# Tuning a minibinder against an S-protein homolog

The target was an S-protein homolog from rosids.

Target sequence: MSGSKSRVCYANYMLLLLFSFSLRNELGMAYQEKFLGLGEKVKVNVMNRLGKGQSLSLHCQSKDNDLGQQSVADGGEYGWDFTTNIIGNTLFYCDMGWKSTDQFHFDSYTSTRDHVRCKTDCTWLVAGEGIYGKNDQTGFWEFIYHW

Starting binder sequence: DDEDEEELMRLHAVRLAQSNPAFAALLGNQDDLERFDAELLSLEKIGDGRYRAVIRVTDKETGKSEKIRFTVRRQ

All structures and outcomes described here were computed, and none was measured in an experiment.

## The binder's helices and strands

Trial 1 made the mutations L16F, L26E and R52W in the starting design, which served as the current lead. The variant's affinity was estimated to be lower. Binder L16 and L26, in helices 1 and 2, had only grazed the target, while R52 in strand 2 had rested against target F140. The variant could not be placed reliably. A glutamate near hydrophobic target M47 and W141 may have been costly, but so may either new aromatic ring.

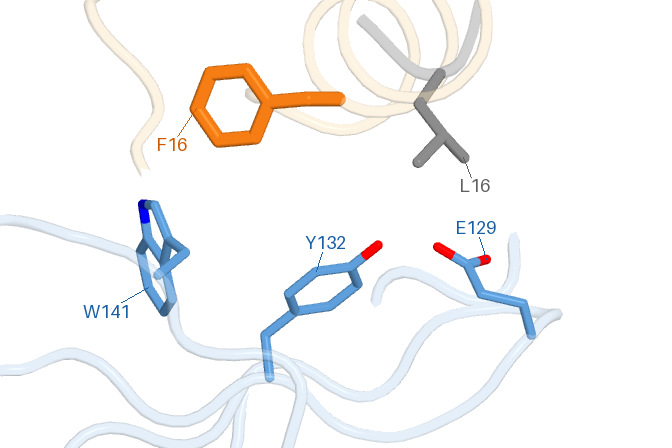
L16F near target E129, Y132 and W141, with the variant laid onto the earlier pose, the old side chain in gray, the new one in orange and target residues in blue. Each close-up shows one of several predicted models, with close polar atoms joined by dashes; the description keeps to bonds found in a majority of the models.

Trial 2 combined R69N and R73I in strand 3, which greatly weakened the predicted association. Binder R69 had lain against target F140 and shared a backbone hydrogen bond with target W141, while binder R73 had contacted target F143. No dependable binding arrangement emerged for the variant. Arginine's long side chain can cover an aromatic face, which the shorter replacements may have done less well.

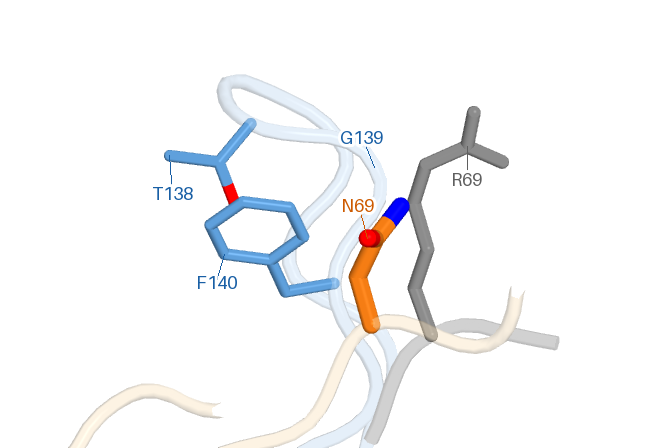
R69N beside target T138, G139 and F140.

Trial 3 introduced A22K and Q30H, which lowered the modelled affinity. In helix 2, binder K22 kept alanine's contacts with target L125 and A127, added a salt bridge to target E129, and both touched and hydrogen-bonded to target Y132. Binder position 30 stayed at the fringe, near target D74. The added contacts did not explain the loss, although partly burying a lysine can cost more than its new bonds repay.

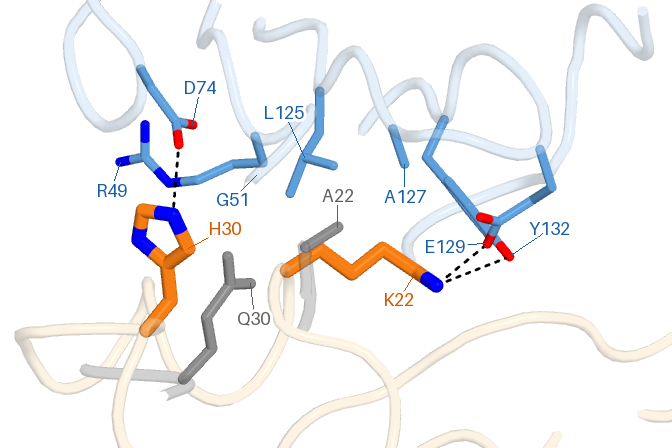
A22K and Q30H with target residues including D74, L125, A127, E129 and Y132.

Trial 4 tested P21I, which left predicted affinity about as it was and was not kept. The proline in helix 2 had skimmed target R49, L50 and G51, and isoleucine skimmed only G51. A larger hydrophobic side chain apparently found little to hold there.

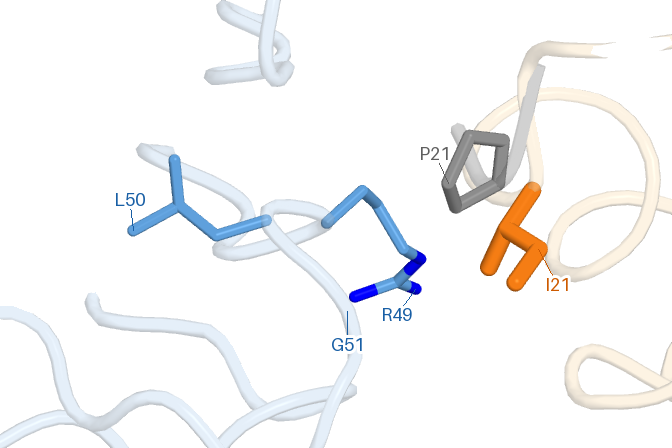
P21I beside target R49, L50 and G51.

## The target strand around F140

Trial 5 paired Q30R with T71N, and the variant's affinity was estimated to fall below that of the current lead. Binder R30 reached target G75. In strand 3, binder N71 preserved the backbone hydrogen bond with target W141 and the contact with E142, but lacked threonine's hydrogen bond to the backbone of target F143. Asparagine's polar amide may have suited this aromatic neighbourhood poorly, though neither mutation was tested alone.

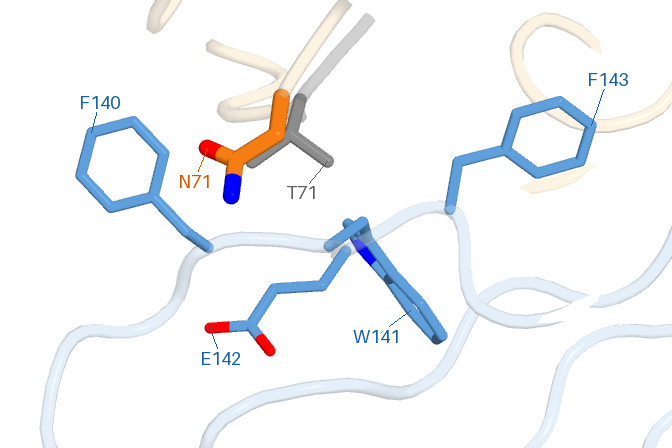
T71N beside target F140, W141, E142 and F143.

Trial 6 made R52K and T71I, which strengthened the predicted association and gave a new current lead. Binder K52 stayed against target F140, as arginine had. Binder I71 gave up the hydrogen bond to target F143, kept the contacts with W141 and E142, and also reached F140. Elsewhere, binder A22 gained contact with target Y132, and binder N20 lost its hydrogen bond to target E129. Extra hydrophobic cover for F140 plausibly outweighed the lost bonds, but this trial could not divide the credit.

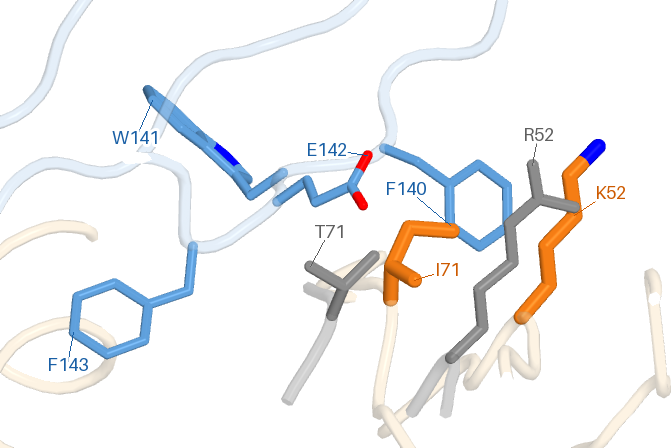
T71I and R52K with target F140, W141, E142 and F143.

Trial 7 introduced Q30D and K52S, lowering the computed affinity. Binder Q30 had brushed the target loops around G51 and D74, and binder K52 had leaned on target F140. Neither replacement held a stable contact. The binder shifted, taking its A25 off target R49 and its F70 off target W141, although its E66 now reached W141. Serine was probably too short for F140, and aspartate may have been repelled by target D74.

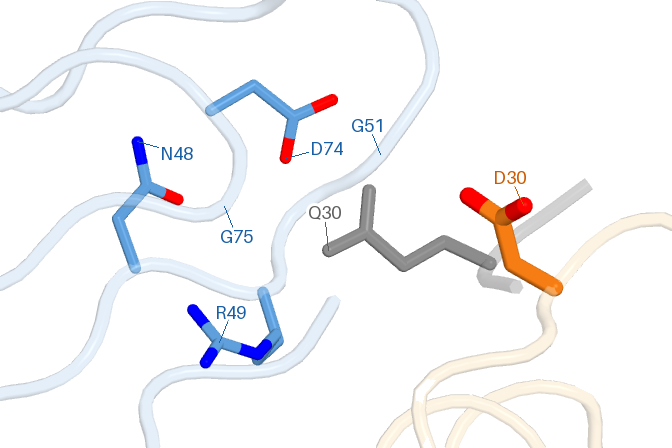
Q30D near target N48, R49, G51, D74 and G75.

Trial 8 tested D31Q with R69A: predicted affinity was much weaker. Binder position 31 lost its hydrogen bond to the backbone of target K52. Binder A69 made backbone hydrogen bonds with target W141 and F143 but no longer covered G139 and F140. As the binder moved, its K52 and F70 also left target F140 and W141, respectively. This suggested that backbone pairing alone could not hold the strand in its former position.

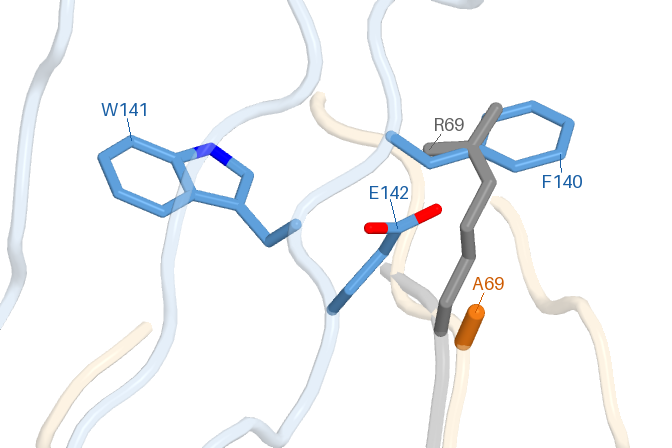
R69A near target F140, W141 and E142, with the old binder laid onto the new pose.

## Around target W141 and the neighbouring loops

Trial 9 made I55V in strand 2. Its affinity was estimated to be close to that of the current lead, which stayed in place. Neither side chain had lasting contact with the target. Binder N20 regained its bond to target E129 and binder F23 settled against target Y132 and W141, while binder A22 left Y132, with no clear net benefit.

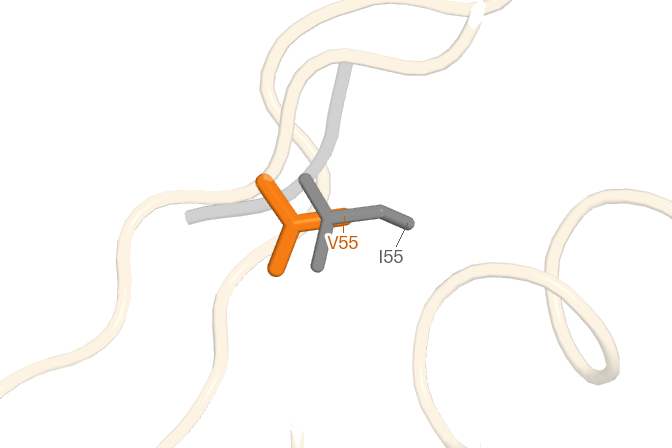
I55V, with no target residue close enough to be drawn.

Trial 10 made F70Y, which did not appreciably alter the predicted association and was not carried forward. Both rings lay against target W141. The shared aromatic ring presumably supplied the contact, and tyrosine's hydroxyl added little.

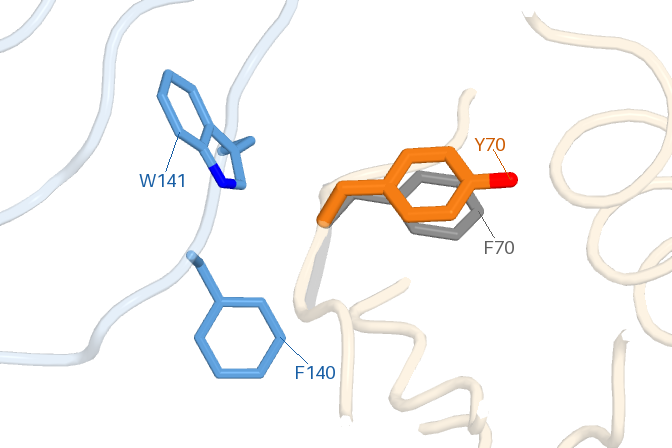
F70Y beside target F140 and W141.

Trial 11 introduced A25Y and Q30H, which kept the modelled affinity about level, so the current lead stood. Binder Y25 retained alanine's contact with target R49 and added a backbone hydrogen bond to it, while binder H30 only grazed target G51. The edge of helix 2 seemed to have room for a large ring without needing one.

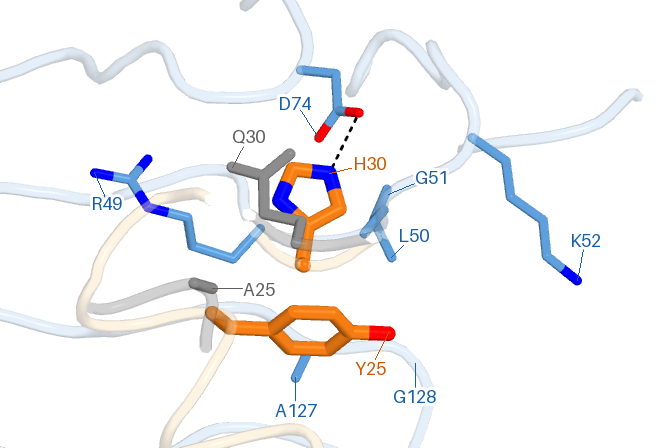
A25Y and Q30H with target residues including R49, G51 and D74.

Trial 12 combined L27I, Q30G and R74K: predicted affinity improved, and all three entered the current lead. None of the new residues held steadily to the target, and glycine gave up glutamine's faint loop contacts. Binder N20 bonded to target E129, and binder F23 replaced A22 against target Y132. Similar changes had brought no gain in trial 9, so the contacts did not settle the cause. Glycine may have let the loop after helix 2 relax.

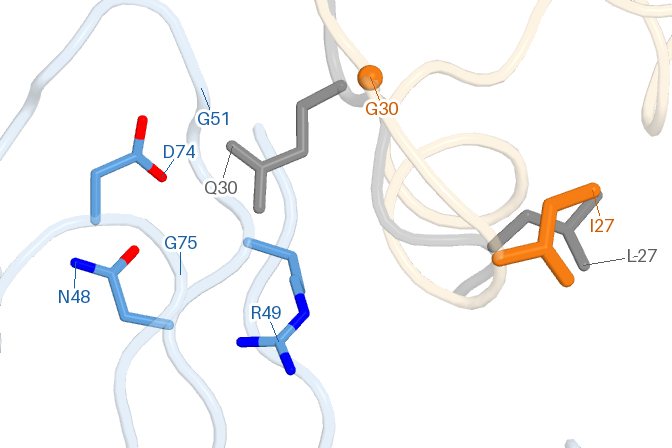
Q30G and L27I with target N48, R49, G51, D74 and G75.

## The hydrophobic surface from target L125 to F140

Trial 13 paired L26V with V54L, and affinity was estimated to be lower than that of the current lead. Binder L26 had by now nestled against target L125 and W141, whereas the shorter valine scarcely reached W141. Binder V54 had touched target F140, but the larger leucine did not maintain that contact. Both mutations preserved hydrophobic character, so shape probably mattered at one or both positions.

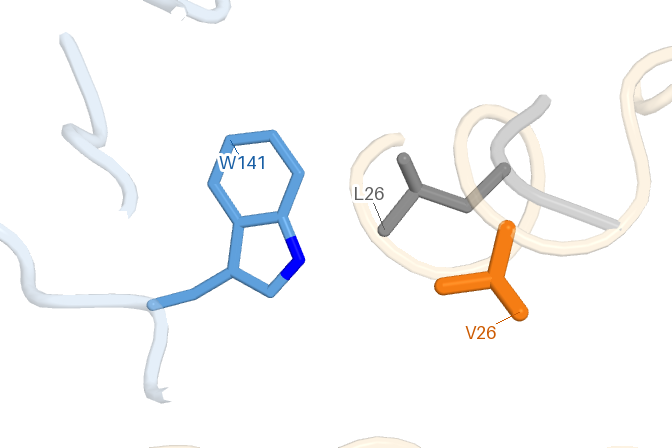
L26V near target W141, with the old binder laid onto the new pose.

Trial 14 returned to I55V. This time it strengthened the predicted association and was kept. Position 55 still had no stable contact with the target, but binder A22 gained contact with target A127, and binder D31 with target K52. The smaller side chain may have adjusted the binder's own packing. Since trial 9 the binder had acquired L27I, Q30G and R74K, suggesting that the mutation's effect depended on its background.

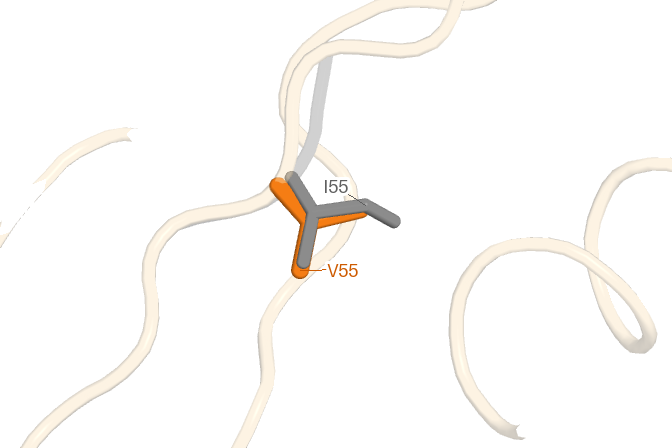
I55V in the binder, with no target residue within drawing distance.

Trial 15 introduced L26A, R69S and R73D, which sharply lowered the computed affinity and left no trustworthy model of the complex. In the current lead, binder L26 contacted target L125, binder R69 covered target G139 and F140, and binder R73 formed a salt bridge with target E142. Shortening the first two side chains and reversing the charge of the third could each have contributed.

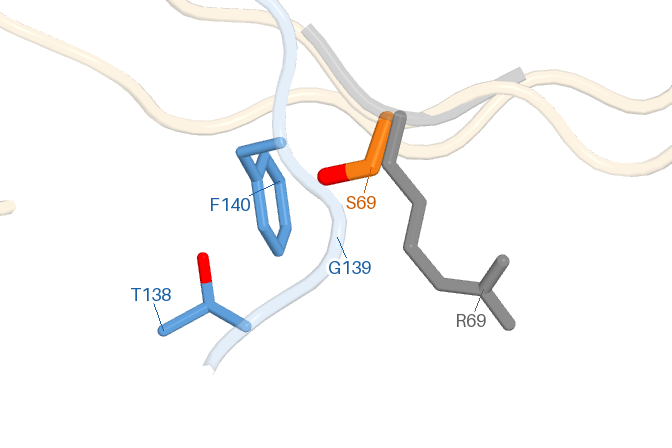
R69S near target T138, G139 and F140, with the variant laid onto the earlier pose.

## Binder strand 3 and the helices

Trial 16 tested I71L alone: predicted affinity weakened. Leucine made the same contacts as isoleucine with target F140, W141 and E142, but binder R73 lost its salt bridge to E142. Isoleucine branches next to the backbone and generally favors strands, so it may have held the local geometry better than its isomer did.

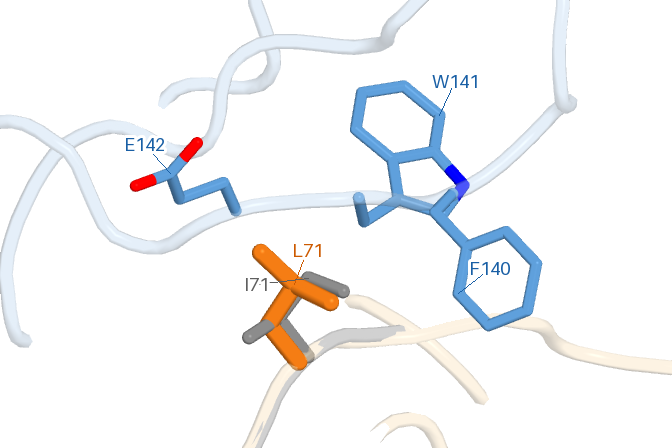
I71L beside target F140, W141 and E142.

Trial 17 made I71T, restoring the starting residue, and affinity was estimated to be far below that of the current lead. Threonine recovered the hydrogen bond to the backbone of target F143 but lost contact with F140. Binder R73 gained contacts with target F143 and H146, while binder N20 lost its bond to target Y132 and binder D31 let go of target K52.

Threonine branches as isoleucine does, so branching alone was apparently insufficient. Together with trial 16, this suggested that position 71 needed both hydrophobic surface and a particular shape. It also supported T71I as a source of the gain in trial 6.

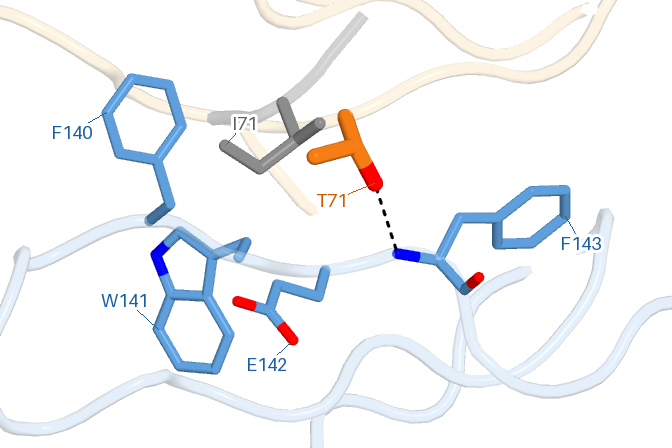
I71T beside target F140, W141, E142 and F143.

Trial 18 combined A25I and R69Q, which greatly weakened the predicted association. Binder A25 had sat against target R49, and binder R69 across target G139 and F140. The variant's placement was too uncertain to assign new contacts. Glutamine may have lacked arginine's reach or charge, but isoleucine could also have strained helix 2, even though tyrosine had been tolerated there.

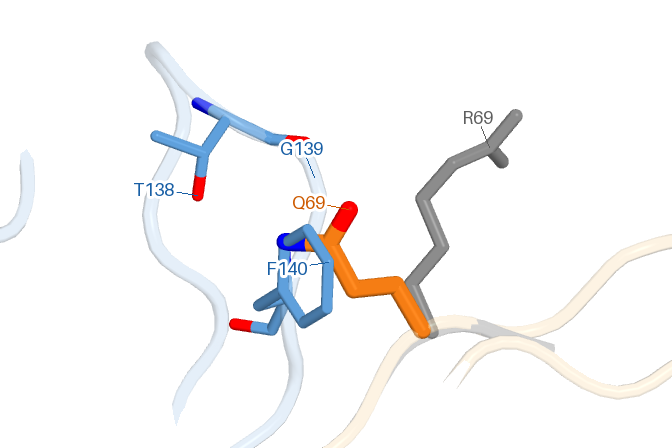
R69Q near target T138, G139 and F140, with the variant laid onto the earlier pose.

Trial 19 introduced L16S into helix 1, which raised the modelled affinity and was kept. Neither leucine nor serine made a persistent contact with the target, so the interface offered no direct explanation. An effect on how the binder's helices sat was possible but unproven.

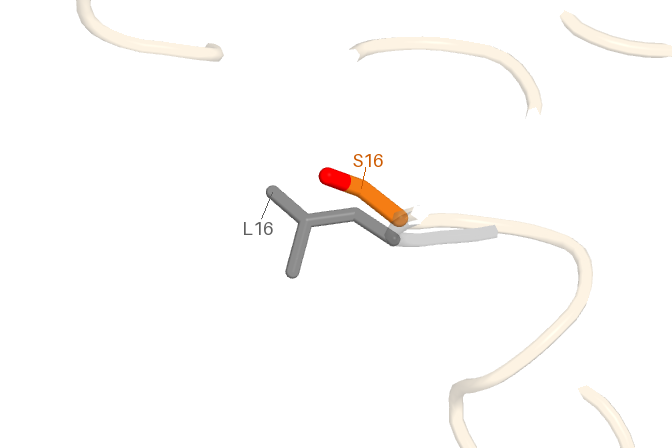
L16S, with no target residue close enough to be drawn.

## The interface as a whole

The best design was the product of trial 19, carrying L16S, L27I, Q30G, R52K, I55V, T71I and R74K. It was predicted to bind far better than the starting design, and its interface was modelled with confidence.

Final binder sequence: DDEDEEELMRLHAVRSAQSNPAFAALIGNGDDLERFDAELLSLEKIGDGRYKAVVRVTDKETGKSEKIRFIVRKQ

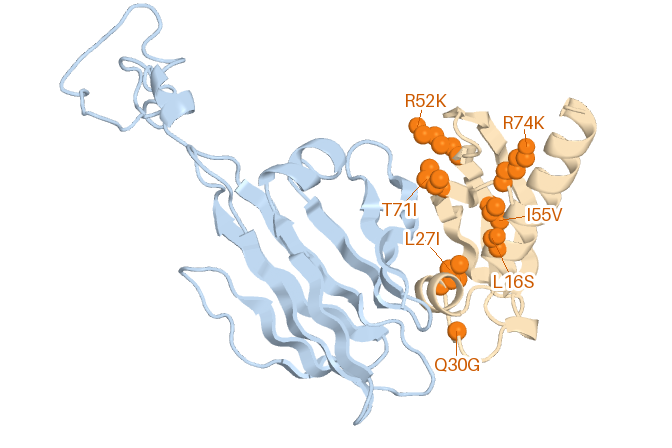
The whole final complex, with the target in pale blue, the binder in pale orange and side chains that differ from the start as orange spheres.

The predictions favored a binder that paired strand 3 with the backbone of target W141 and surrounded target F140 with binder K52, V54, R69 and I71. The clearest preference was for hydrophobic, branched isoleucine at 71, over both leucine and threonine. A long side chain such as lysine or arginine appeared to suit 52, and compact valine 54. Every variant that replaced R69 fared far worse, although each also carried other mutations. At binder position 70, either phenylalanine or tyrosine served against target W141.

Helix 2 supplied the other main surface. There the predictions favored small A22 against target A127, aromatic F23 against target Y132 and W141, and a full-length leucine at 26 against target L125 and W141. On either side of the helix, binder N20 and D31 offered hydrogen bonds to target Y132 and the backbone of target K52, respectively. Positions outside the interface, such as binder 16 and 55, also influenced predicted affinity.

With the caution that most were tested in combination, the mutations to avoid were those that shortened binder residues 26, 52 or 69, put charge at 22 or 26, or placed a polar residue at 71. Added hydrogen bonds and salt bridges did not reliably help, and the predictions more consistently favored keeping target F140 and W141 closely covered.